# How a nanobody reads the face of the Tn916 excisionase

The target is the excisionase from transposon Tn916, a small DNA-binding protein. The binder, a nanobody, covers a patch built from helix, strand and loop. The patch is rich in positive charge, with greasy side chains and exposed loop backbone in between.

Target sequence: MTYPKKVMSLKELAEYTGLPKKYFIEAYRSQDNNFAWKMNPGASNSKIMFDTEEFDAWRLRKLKAEVSAMRRRGCGVA

Starting binder sequence: QVQLAETGGGLVQPGGARTLSCAASESSSNIGDMGWYRQAPGKPRELVAEIANNGRTNYGDSLKGRFTISRDNAANTVNLQMNNLAPEDTALYYCNAWRIYEDDNRHYWGQGTQVTVSS

Co-folded model of the target and the binder:
Amino acid sequence: MTYPKKVMSLKELAEYTGLPKKYFIEAYRSQDNNFAWKMNPGASNSKIMFDTEEFDAWRLRKLKAEVSAMRRRGCGVA
Amino acid sequence: QVQLAETGGGLVQPGGARTLSCAASESSSNIGDMGWYRQAPGKPRELVAEIANNGRTNYGDSLKGRFTISRDNAANTVNLQMNNLAPEDTALYYCNAWRIYEDDNRHYWGQGTQVTVSS
Repeated sequence: MTYPKKVMSLKELAEYTGLPKKYFIEAYRSQDNNFAWKMNPGASNSKIMFDTEEFDAWRLRKLKAEVSAMRRRGCGVA
Repeated sequence: QVQLAETGGGLVQPGGARTLSCAASESSSNIGDMGWYRQAPGKPRELVAEIANNGRTNYGDSLKGRFTISRDNAANTVNLQMNNLAPEDTALYYCNAWRIYEDDNRHYWGQGTQVTVSS
């Protein structure tokens, strides 16, 4: 997926992609999050920022894992 | 509504150690970063430590590496190990949880637990 900026906020990504904010919140909270961070660590209020290149790579890895899991649950035909 | 239960405060001698613990009462699915802040009399509240779901940490500048934060995501519990305590560490310590939800991005605070280092 092509993004307009290398670094985007969670709000910008939700607006750009049309995906719900919950999707990006779950991505931020993931154990393997290497793409999203708080803009102002330690502040009581902070935006969540995403490295769009690393985020897209993470999405692709997640998709491949889901496809592989679906194939294993198949009746052994494929 | 997130409720935070702090334990581990009390009186401690200089050079001593103490572990603060905090557990969130609501489902862990909505809790993001958790951490500890402190406020000494007459001073503003300051960050002590925070930790994300993935284990990334940030520490306050004044701690000189004496404090370590850790987290049990399954129990939704955060712990602060404090070593080599000094009188300047005397403060009310607040547990903090950053709840991230679709239309509600809030910090929740405990009532605080007092740590007093006698001089």

Residues are numbered sequentially along each chain. On the target, K21, K22, I25, Y28 and R29 lie on helices, K38 and I48 on strands, and Q31, N33, P41, G42 and S44 in loops. In the starting binder, D33 (CDR1) and E50 (CDR2) both form salt bridges with target K38. W98 and I100 (CDR3) cover the greasy spots, while N54 and R56 (CDR2) hydrogen-bond to target backbone.

Every structure and every verdict on binding here is computed; nothing has been measured. Each round changes the reference, the best design so far, and a variant replaces it only if predicted to bind better.

## Round 1: R99->V and Y101->L

With R99->V and Y101->L, both in CDR3, binding is predicted to improve by a large margin, and the variant becomes the reference. Position 99 has no steady target contact before or after, and 101 only grazes I25 either way. Nearby, I100 gains I48 and E102 gains K21, while N53 loses a backbone hydrogen bond to Q31. These modest shifts don't fully explain so large a gain.

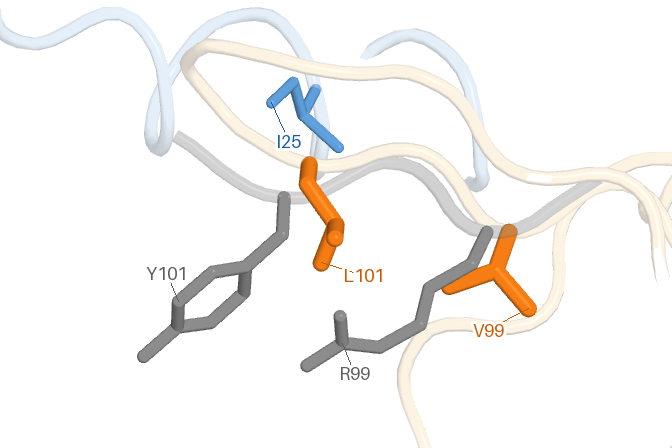
R99->V and Y101->L near target I25, with the old side chains gray, the new ones orange and the target blue. These views use one predicted model apiece and draw its polar contacts as dashes; a bond that most other predictions lack is treated as absent in the text.

## Round 2: N58->Y and H107->N

Once the N58->Y and H107->N variant is considered, binding is expected to increase plainly relative to the reference, and both mutations are carried forward. In CDR2, Y58 still rests against target P41, now with a broad aromatic ring, which probably suits proline. In CDR3, N107 keeps the side-chain hydrogen bond to the backbone of S44 but gives up the histidine's wider contact. Framework L47 also reaches G42.

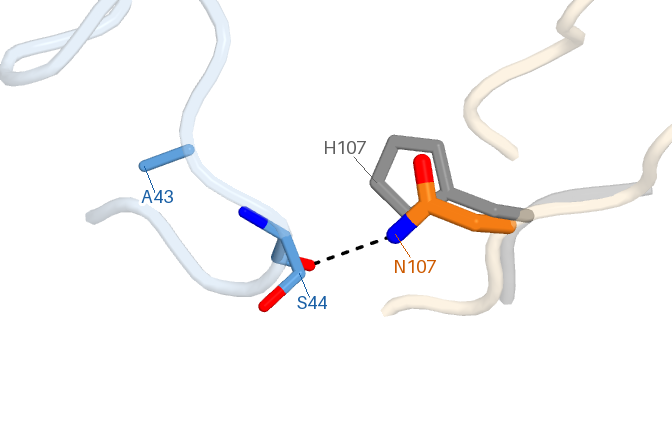
H107->N beside target A43 and S44.

## Round 3: W98->F and N105->S

With W98->F and N105->S installed in CDR3, the binder is predicted to prove far inferior, so the reference stands. W98 touches Y28, K38 and I48; the smaller phenylalanine loses Y28. N105 grazes N45 and S46, and serine keeps only N45. The reduced aromatic surface at 98 may be part of the cause, but the two changes came together.

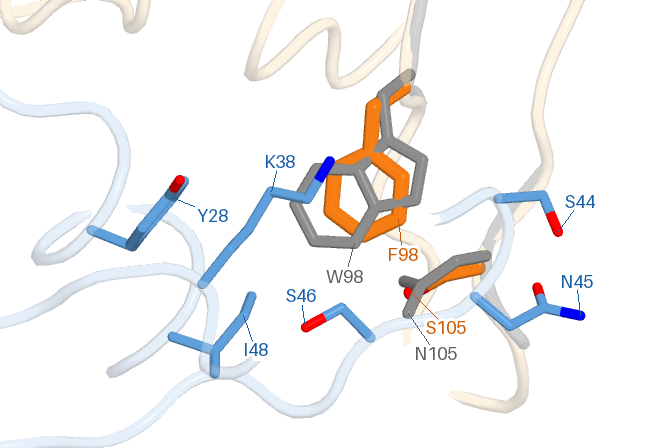
W98->F and N105->S among target Y28, K38, S44, N45, S46 and I48.

## Round 4: N53->T and I100->L

N53->T plus I100->L is a predicted loss for binding, and the reference is kept. Yet the contacts look richer. In CDR2, T53 stays against R29 and adds a side-chain hydrogen bond to its backbone, plus a backbone bond to Q31. In CDR3, L100 holds I25, Y28 and I48 and adds R29. Nothing in these contacts explains the drop.

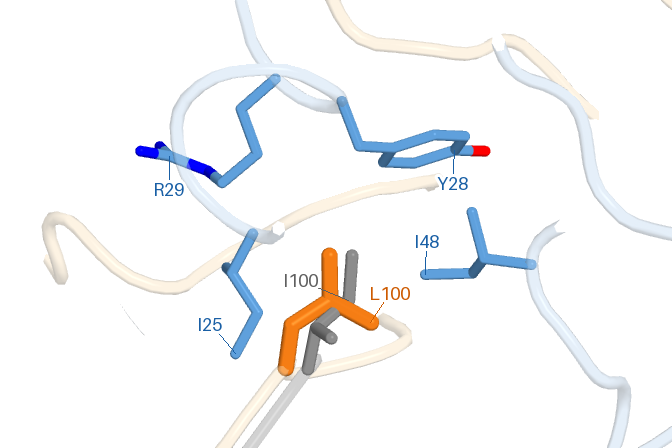
I100->L among target I25, Y28, R29 and I48.

## Round 5: G32->A and N53->T

The G32->A and N53->T variant is predicted to keep its affinity, roughly level with the reference, which therefore stays. In CDR1, G32 merely brushes R29, while A32 settles against both Y28 and R29, presumably because alanine has a methyl group that glycine lacks. T53 again bonds to the backbone of R29, in place of asparagine's looser contact.

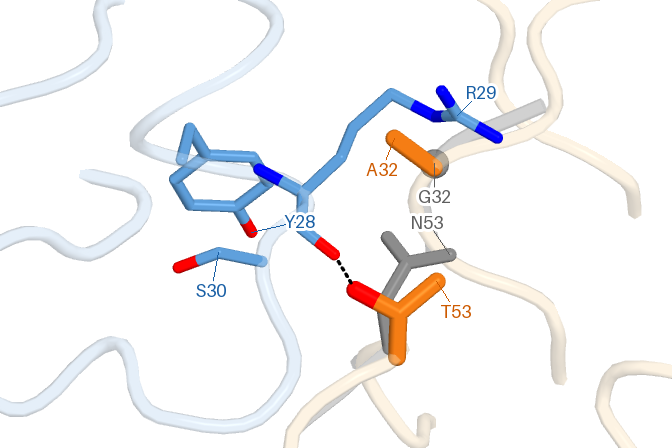
G32->A and N53->T near target Y28, R29 and S30.

## Round 6: N30->G, N54->Y, R56->K and E102->D

If the binder takes on N30->G, N54->Y, R56->K and E102->D, its engagement with the target will likely be badly impaired, and the reference stays. The model finds no reliable placement, so there are no new contacts to read. At stake are N54's hold on Q31 and N33, R56's side-chain hydrogen bond to the backbone of A36, and E102's contact with K21 and K22. Tyrosine may be too bulky for N54's place, though four changes at once hide the culprit.

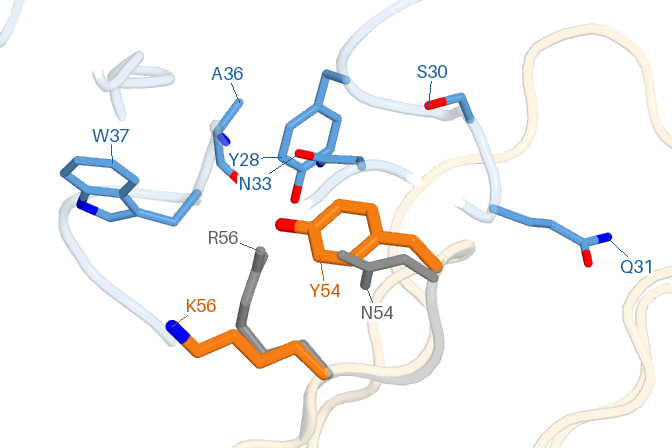
N54->Y and R56->K laid onto the earlier pose, with target Y28, S30, Q31, N33, A36 and W37.

## Round 7: N53->F and L101->P

With N53->F and L101->P, binding is predicted to weaken greatly, leaving the reference unchanged. The binder's position on the target becomes uncertain. N53 had rested on R29, and L101 had little contact to lose. Proline stiffens a backbone, which might disturb CDR3, but the large phenylalanine could equally be to blame.

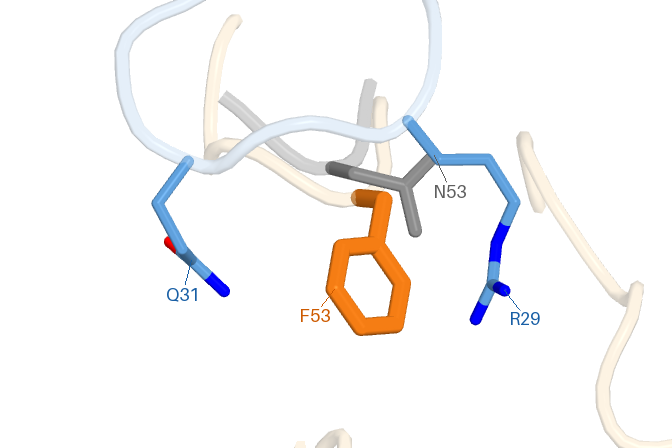
N53->F near target R29 and Q31.

## Round 8: I31->W, W98->I, I100->A and E102->W

Once the I31->W, W98->I, I100->A and E102->W variant is considered, binding is expected to decrease sharply relative to the reference, which remains in place. No dependable pose emerges. The reference had W98 and I100 on the greasy patch of Y28 and I48, and E102 beside two lysines. Shrinking 100 to alanine probably costs greasy contact, but the four effects cannot be separated.

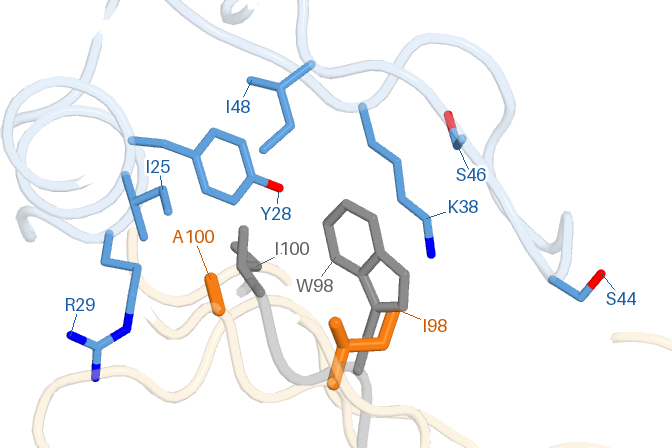
W98->I and I100->A laid onto the earlier pose, with target I25, Y28, R29, K38, S44, S46 and I48.

## Round 9: N30->D, E50->P, N54->Y and Y58->R

With N30->D, E50->P, N54->Y and Y58->R installed, the binder is predicted to prove much inferior, and none is carried forward. The modelled complex is too uncertain to interpret. E50 had paired with K38 and bonded to the backbone of G42, and proline has no charge to do the same. That is a likely contributor, alongside the changes at N54 and Y58.

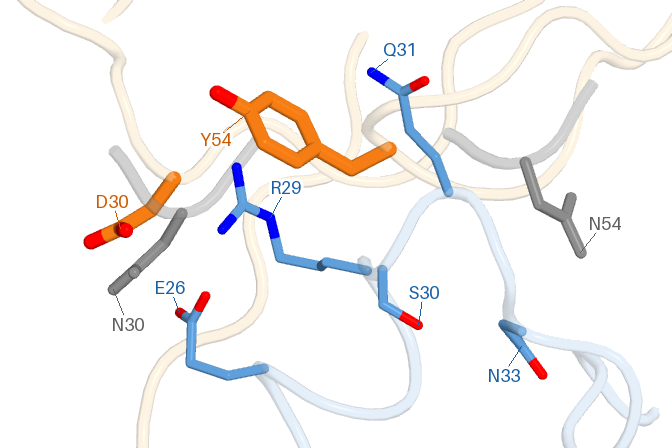
N30->D and N54->Y laid onto the earlier pose, with target E26, R29, S30, Q31 and N33.

## Round 10: G32->A, N53->T, I100->L and R106->Y

The combination of G32->A, N53->T, I100->L and R106->Y is a plain predicted gain for binding, and all four enter the reference. A32 rests on Y28 and R29, T53 bonds to the backbone of R29, and L100 keeps I25, Y28 and I48. Y106, like R106, has no steady target contact. Since G32->A with N53->T was about neutral, the gain seems to need I100->L, R106->Y or both. The contacts don't say why.

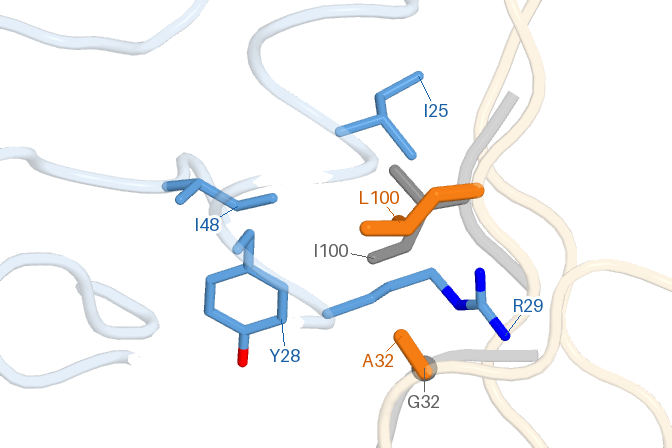
G32->A and I100->L among target I25, Y28, R29 and I48.

## Round 11: A32->S and L100->T

The A32->S and L100->T variant is predicted to lose a great deal of affinity, so the reference holds. The model can no longer seat the binder with confidence. A32 had touched Y28 and R29, and L100 had covered I25, Y28 and I48. Threonine is smaller and more polar than leucine, probably a poor trade on that greasy surface.

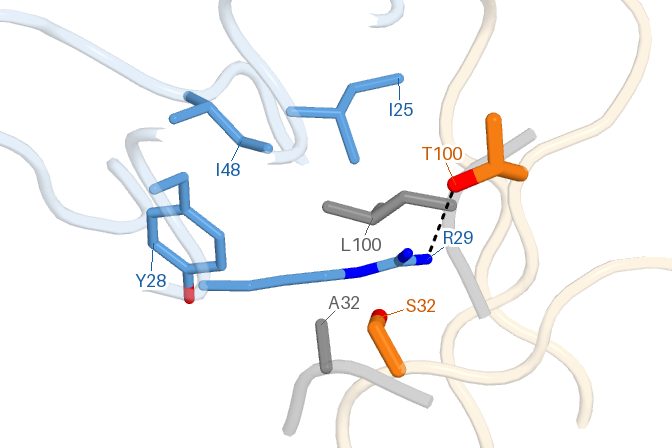
A32->S and L100->T among target I25, Y28, R29 and I48.

## Round 12: N30->T, R56->W, Y58->F and L100->G

If the binder takes on N30->T, R56->W, Y58->F and L100->G, its engagement will likely be severely impaired, and the reference stays. G100 only skims I25, having lost Y28 and I48. W56 gives up the hydrogen bond to the backbone of A36 and leans on N34 instead. F58 keeps P41, and T30 still just grazes R29. Glycine's missing side chain is a likely part of the loss.

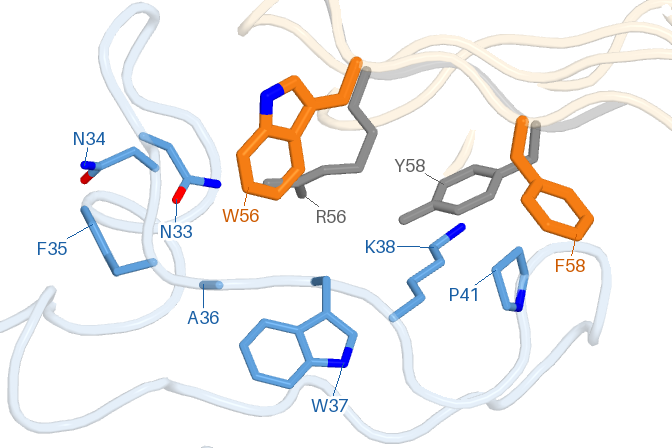
R56->W and Y58->F among target N33, N34, F35, A36, W37, K38 and P41.

## Round 13: R56->V and Y58->I

With R56->V and Y58->I, binding is predicted to weaken, and the reference is retained. V56 has no steady contact and cannot replace arginine's side-chain hydrogen bond to the backbone of A36, a probable factor. I58 still meets P41, but neighboring Y37 loses contact with G42, and E50 with P41.

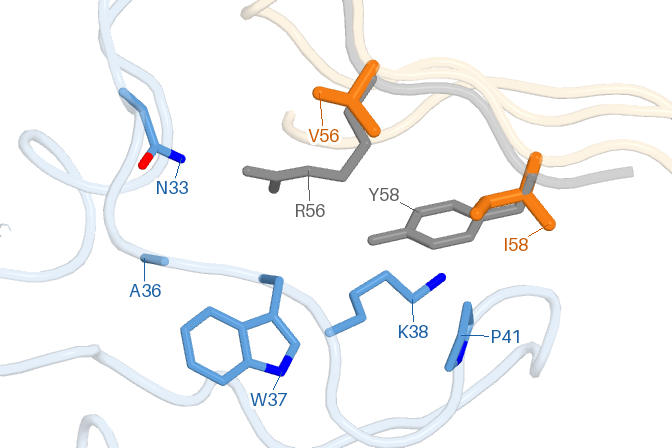
R56->V and Y58->I among target N33, A36, W37, K38 and P41.

## Round 14: N54->S and W98->D

Once the N54->S and W98->D variant is considered, binding is expected to fall far below the reference, which is unchanged. D98 gains a salt bridge with K38 but abandons Y28 and I48. S54 still touches N33 but loses Q31 and the hydrogen bond to N33's backbone. A new charge pair apparently doesn't make up for these combined losses.

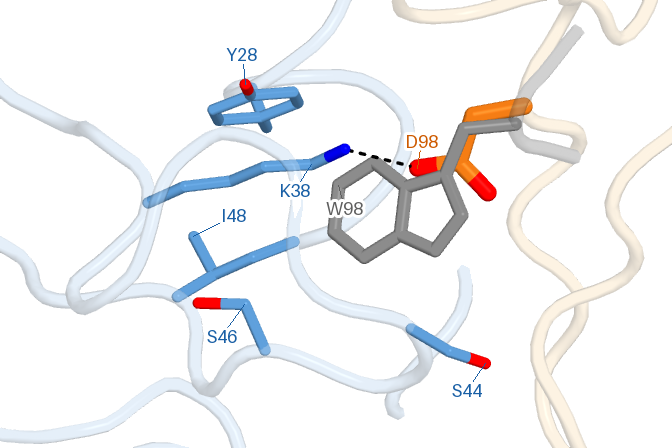
W98->D among target Y28, K38, S44, S46 and I48.

## Round 15: N30->L and E102->D

With N30->L and E102->D installed, the binder is predicted to prove inferior, so neither is kept. L30 still only brushes R29. D102 loses its backbone hydrogen bond to K21 and most of its contact with K22, perhaps because aspartate is shorter. Neighboring D103 picks up a salt bridge with K21, evidently without restoring the balance.

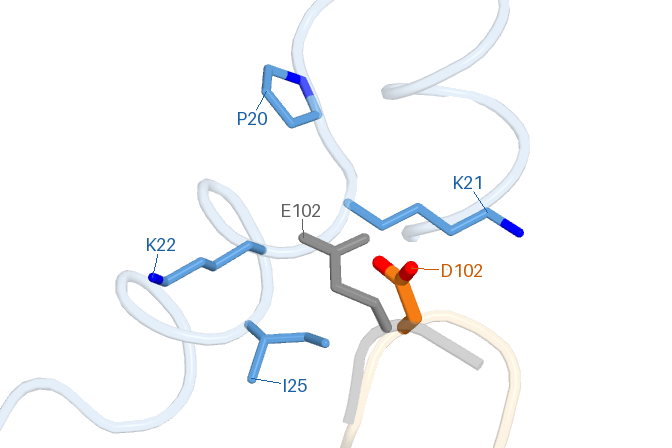
E102->D near target P20, K21, K22 and I25.

## Round 16: N30->K, Y58->W, L100->A and N105->R

Together, N30->K, Y58->W, L100->A and N105->R are a large predicted loss for binding, and the reference survives. The pose is unreliable, so the new side chains can't be assigned contacts. L100 had covered I25, Y28 and I48, and alanine is probably too small to do so, though three other changes share the blame.

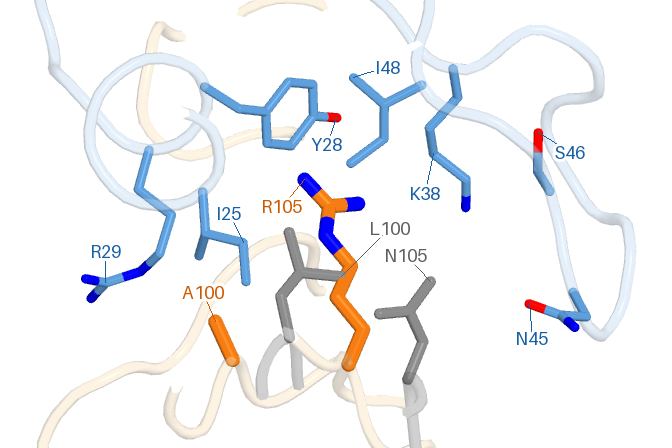
L100->A and N105->R laid onto the earlier pose, with target I25, Y28, R29, K38, N45, S46 and I48.

## Round 17: I31->Y and N54->Q

The I31->Y and N54->Q variant is predicted to lose much of its affinity, and the reference stays. No trustworthy arrangement remains. I31 had used its backbone to bond to R29, while N54's side chain had bonded to the backbone of N33. Glutamine carries the same amide on a longer arm, which may not fit, but I31->Y could also be responsible.

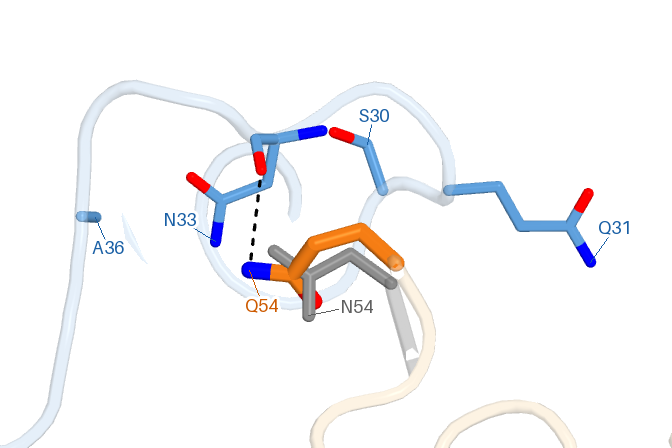
N54->Q near target S30, Q31, N33 and A36.

## Round 18: T53->D and N105->H

If the binder takes on T53->D and N105->H, its engagement will likely be heavily impaired, leaving the reference as it was. T53 had bonded to the backbone of R29, and N105 had grazed N45 and S46. A negative charge near R29 might look attractive, yet the model loses its confident placement. The earlier contacts alone don't explain why.

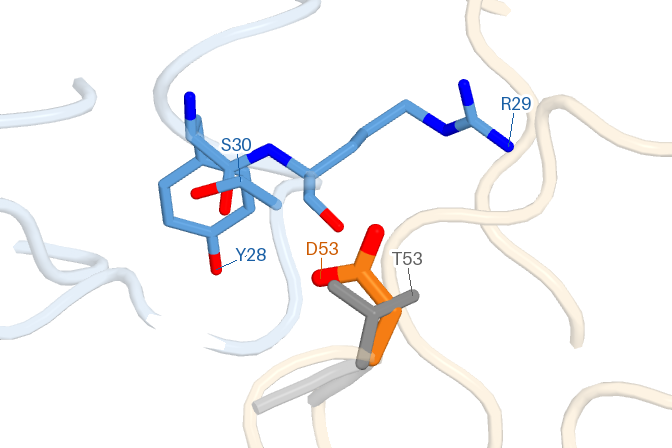
T53->D laid onto the earlier pose, with target Y28, R29 and S30.

## Round 19: N54->D, R56->Y, L100->N and E102->D

With N54->D, R56->Y, L100->N and E102->D, binding is predicted to weaken drastically, and the reference stands. The docked position dissolves into uncertainty. All four positions had worked at the interface: N54 on Q31 and N33, R56 on A36, L100 on the greasy patch and E102 on the lysines. Polar asparagine at 100 is a likely weakness, but not an isolated one.

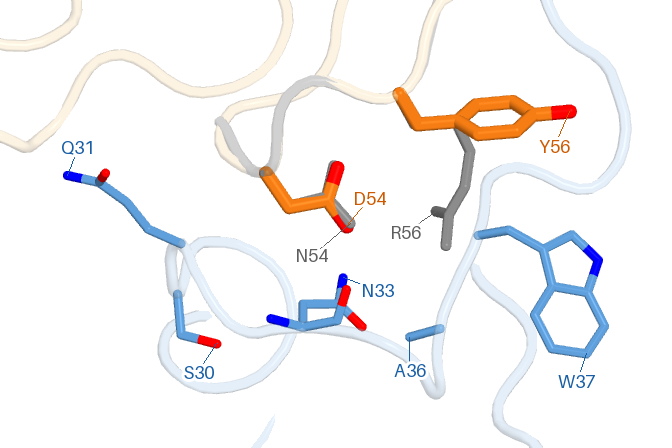
N54->D and R56->Y laid onto the earlier pose, with target S30, Q31, N33, A36 and W37.

## The best design

The overall best is the round 10 variant, predicted to bind far better than the start, with moderate confidence in its interface. It combines G32->A, N53->T, N58->Y, R99->V, I100->L, Y101->L, R106->Y and H107->N.

Final binder sequence: QVQLAETGGGLVQPGGARTLSCAASESSSNIADMGWYRQAPGKPRELVAEIATNGRTYYGDSLKGRFTISRDNAANTVNLQMNNLAPEDTALYYCNAWVLLEDDNYNYWGQGTQVTVSS

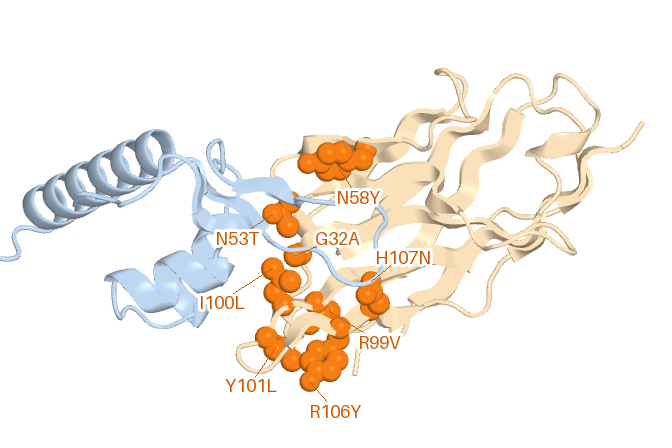
The whole final complex, with the target pale blue, the binder pale orange and the side chains that differ from the start as orange spheres.

## What this target wants from a binder

No mutation was tried alone, so these lessons are leanings. The predictions favor a greasy center in CDR3: tryptophan at 98, against Y28, K38 and I48, and leucine at 100, against I25, Y28 and I48. Isoleucine at 100 also serves in earlier references. Every variant with a smaller or more polar residue at 100 fares far worse, as does every variant that replaces W98, even when aspartate there pairs with K38.

Around that center, acidic residues suit the target's positive charge. D33 and E50 pair with K38; D33 was never varied, and E50 only within a larger group. Glutamate at 102 lies by K21 and K22, and every variant that shortens it to aspartate loses.

CDR2 mostly grips backbone. The predictions favor asparagine at 54 and arginine at 56, whose side chains bond to the backbones of N33 and A36; all replacements tried at either position sit in losing variants. Threonine at 53 is well tolerated beside R29, while phenylalanine and aspartate appear only in losses. At 58, tyrosine against P41 looks best, and keeping that contact with phenylalanine or isoleucine doesn't rescue the variants that carry them.

Small alanine at 32 fits beside Y28 and R29, and asparagine at 107 holds the backbone of S44. What to avoid, on this evidence, is trimming or polarizing the greasy center, giving up side-chain bonds to the target's backbone, and judging a mutation by its contact list alone: N53->T and I100->L appear in both a losing pair and the winning set.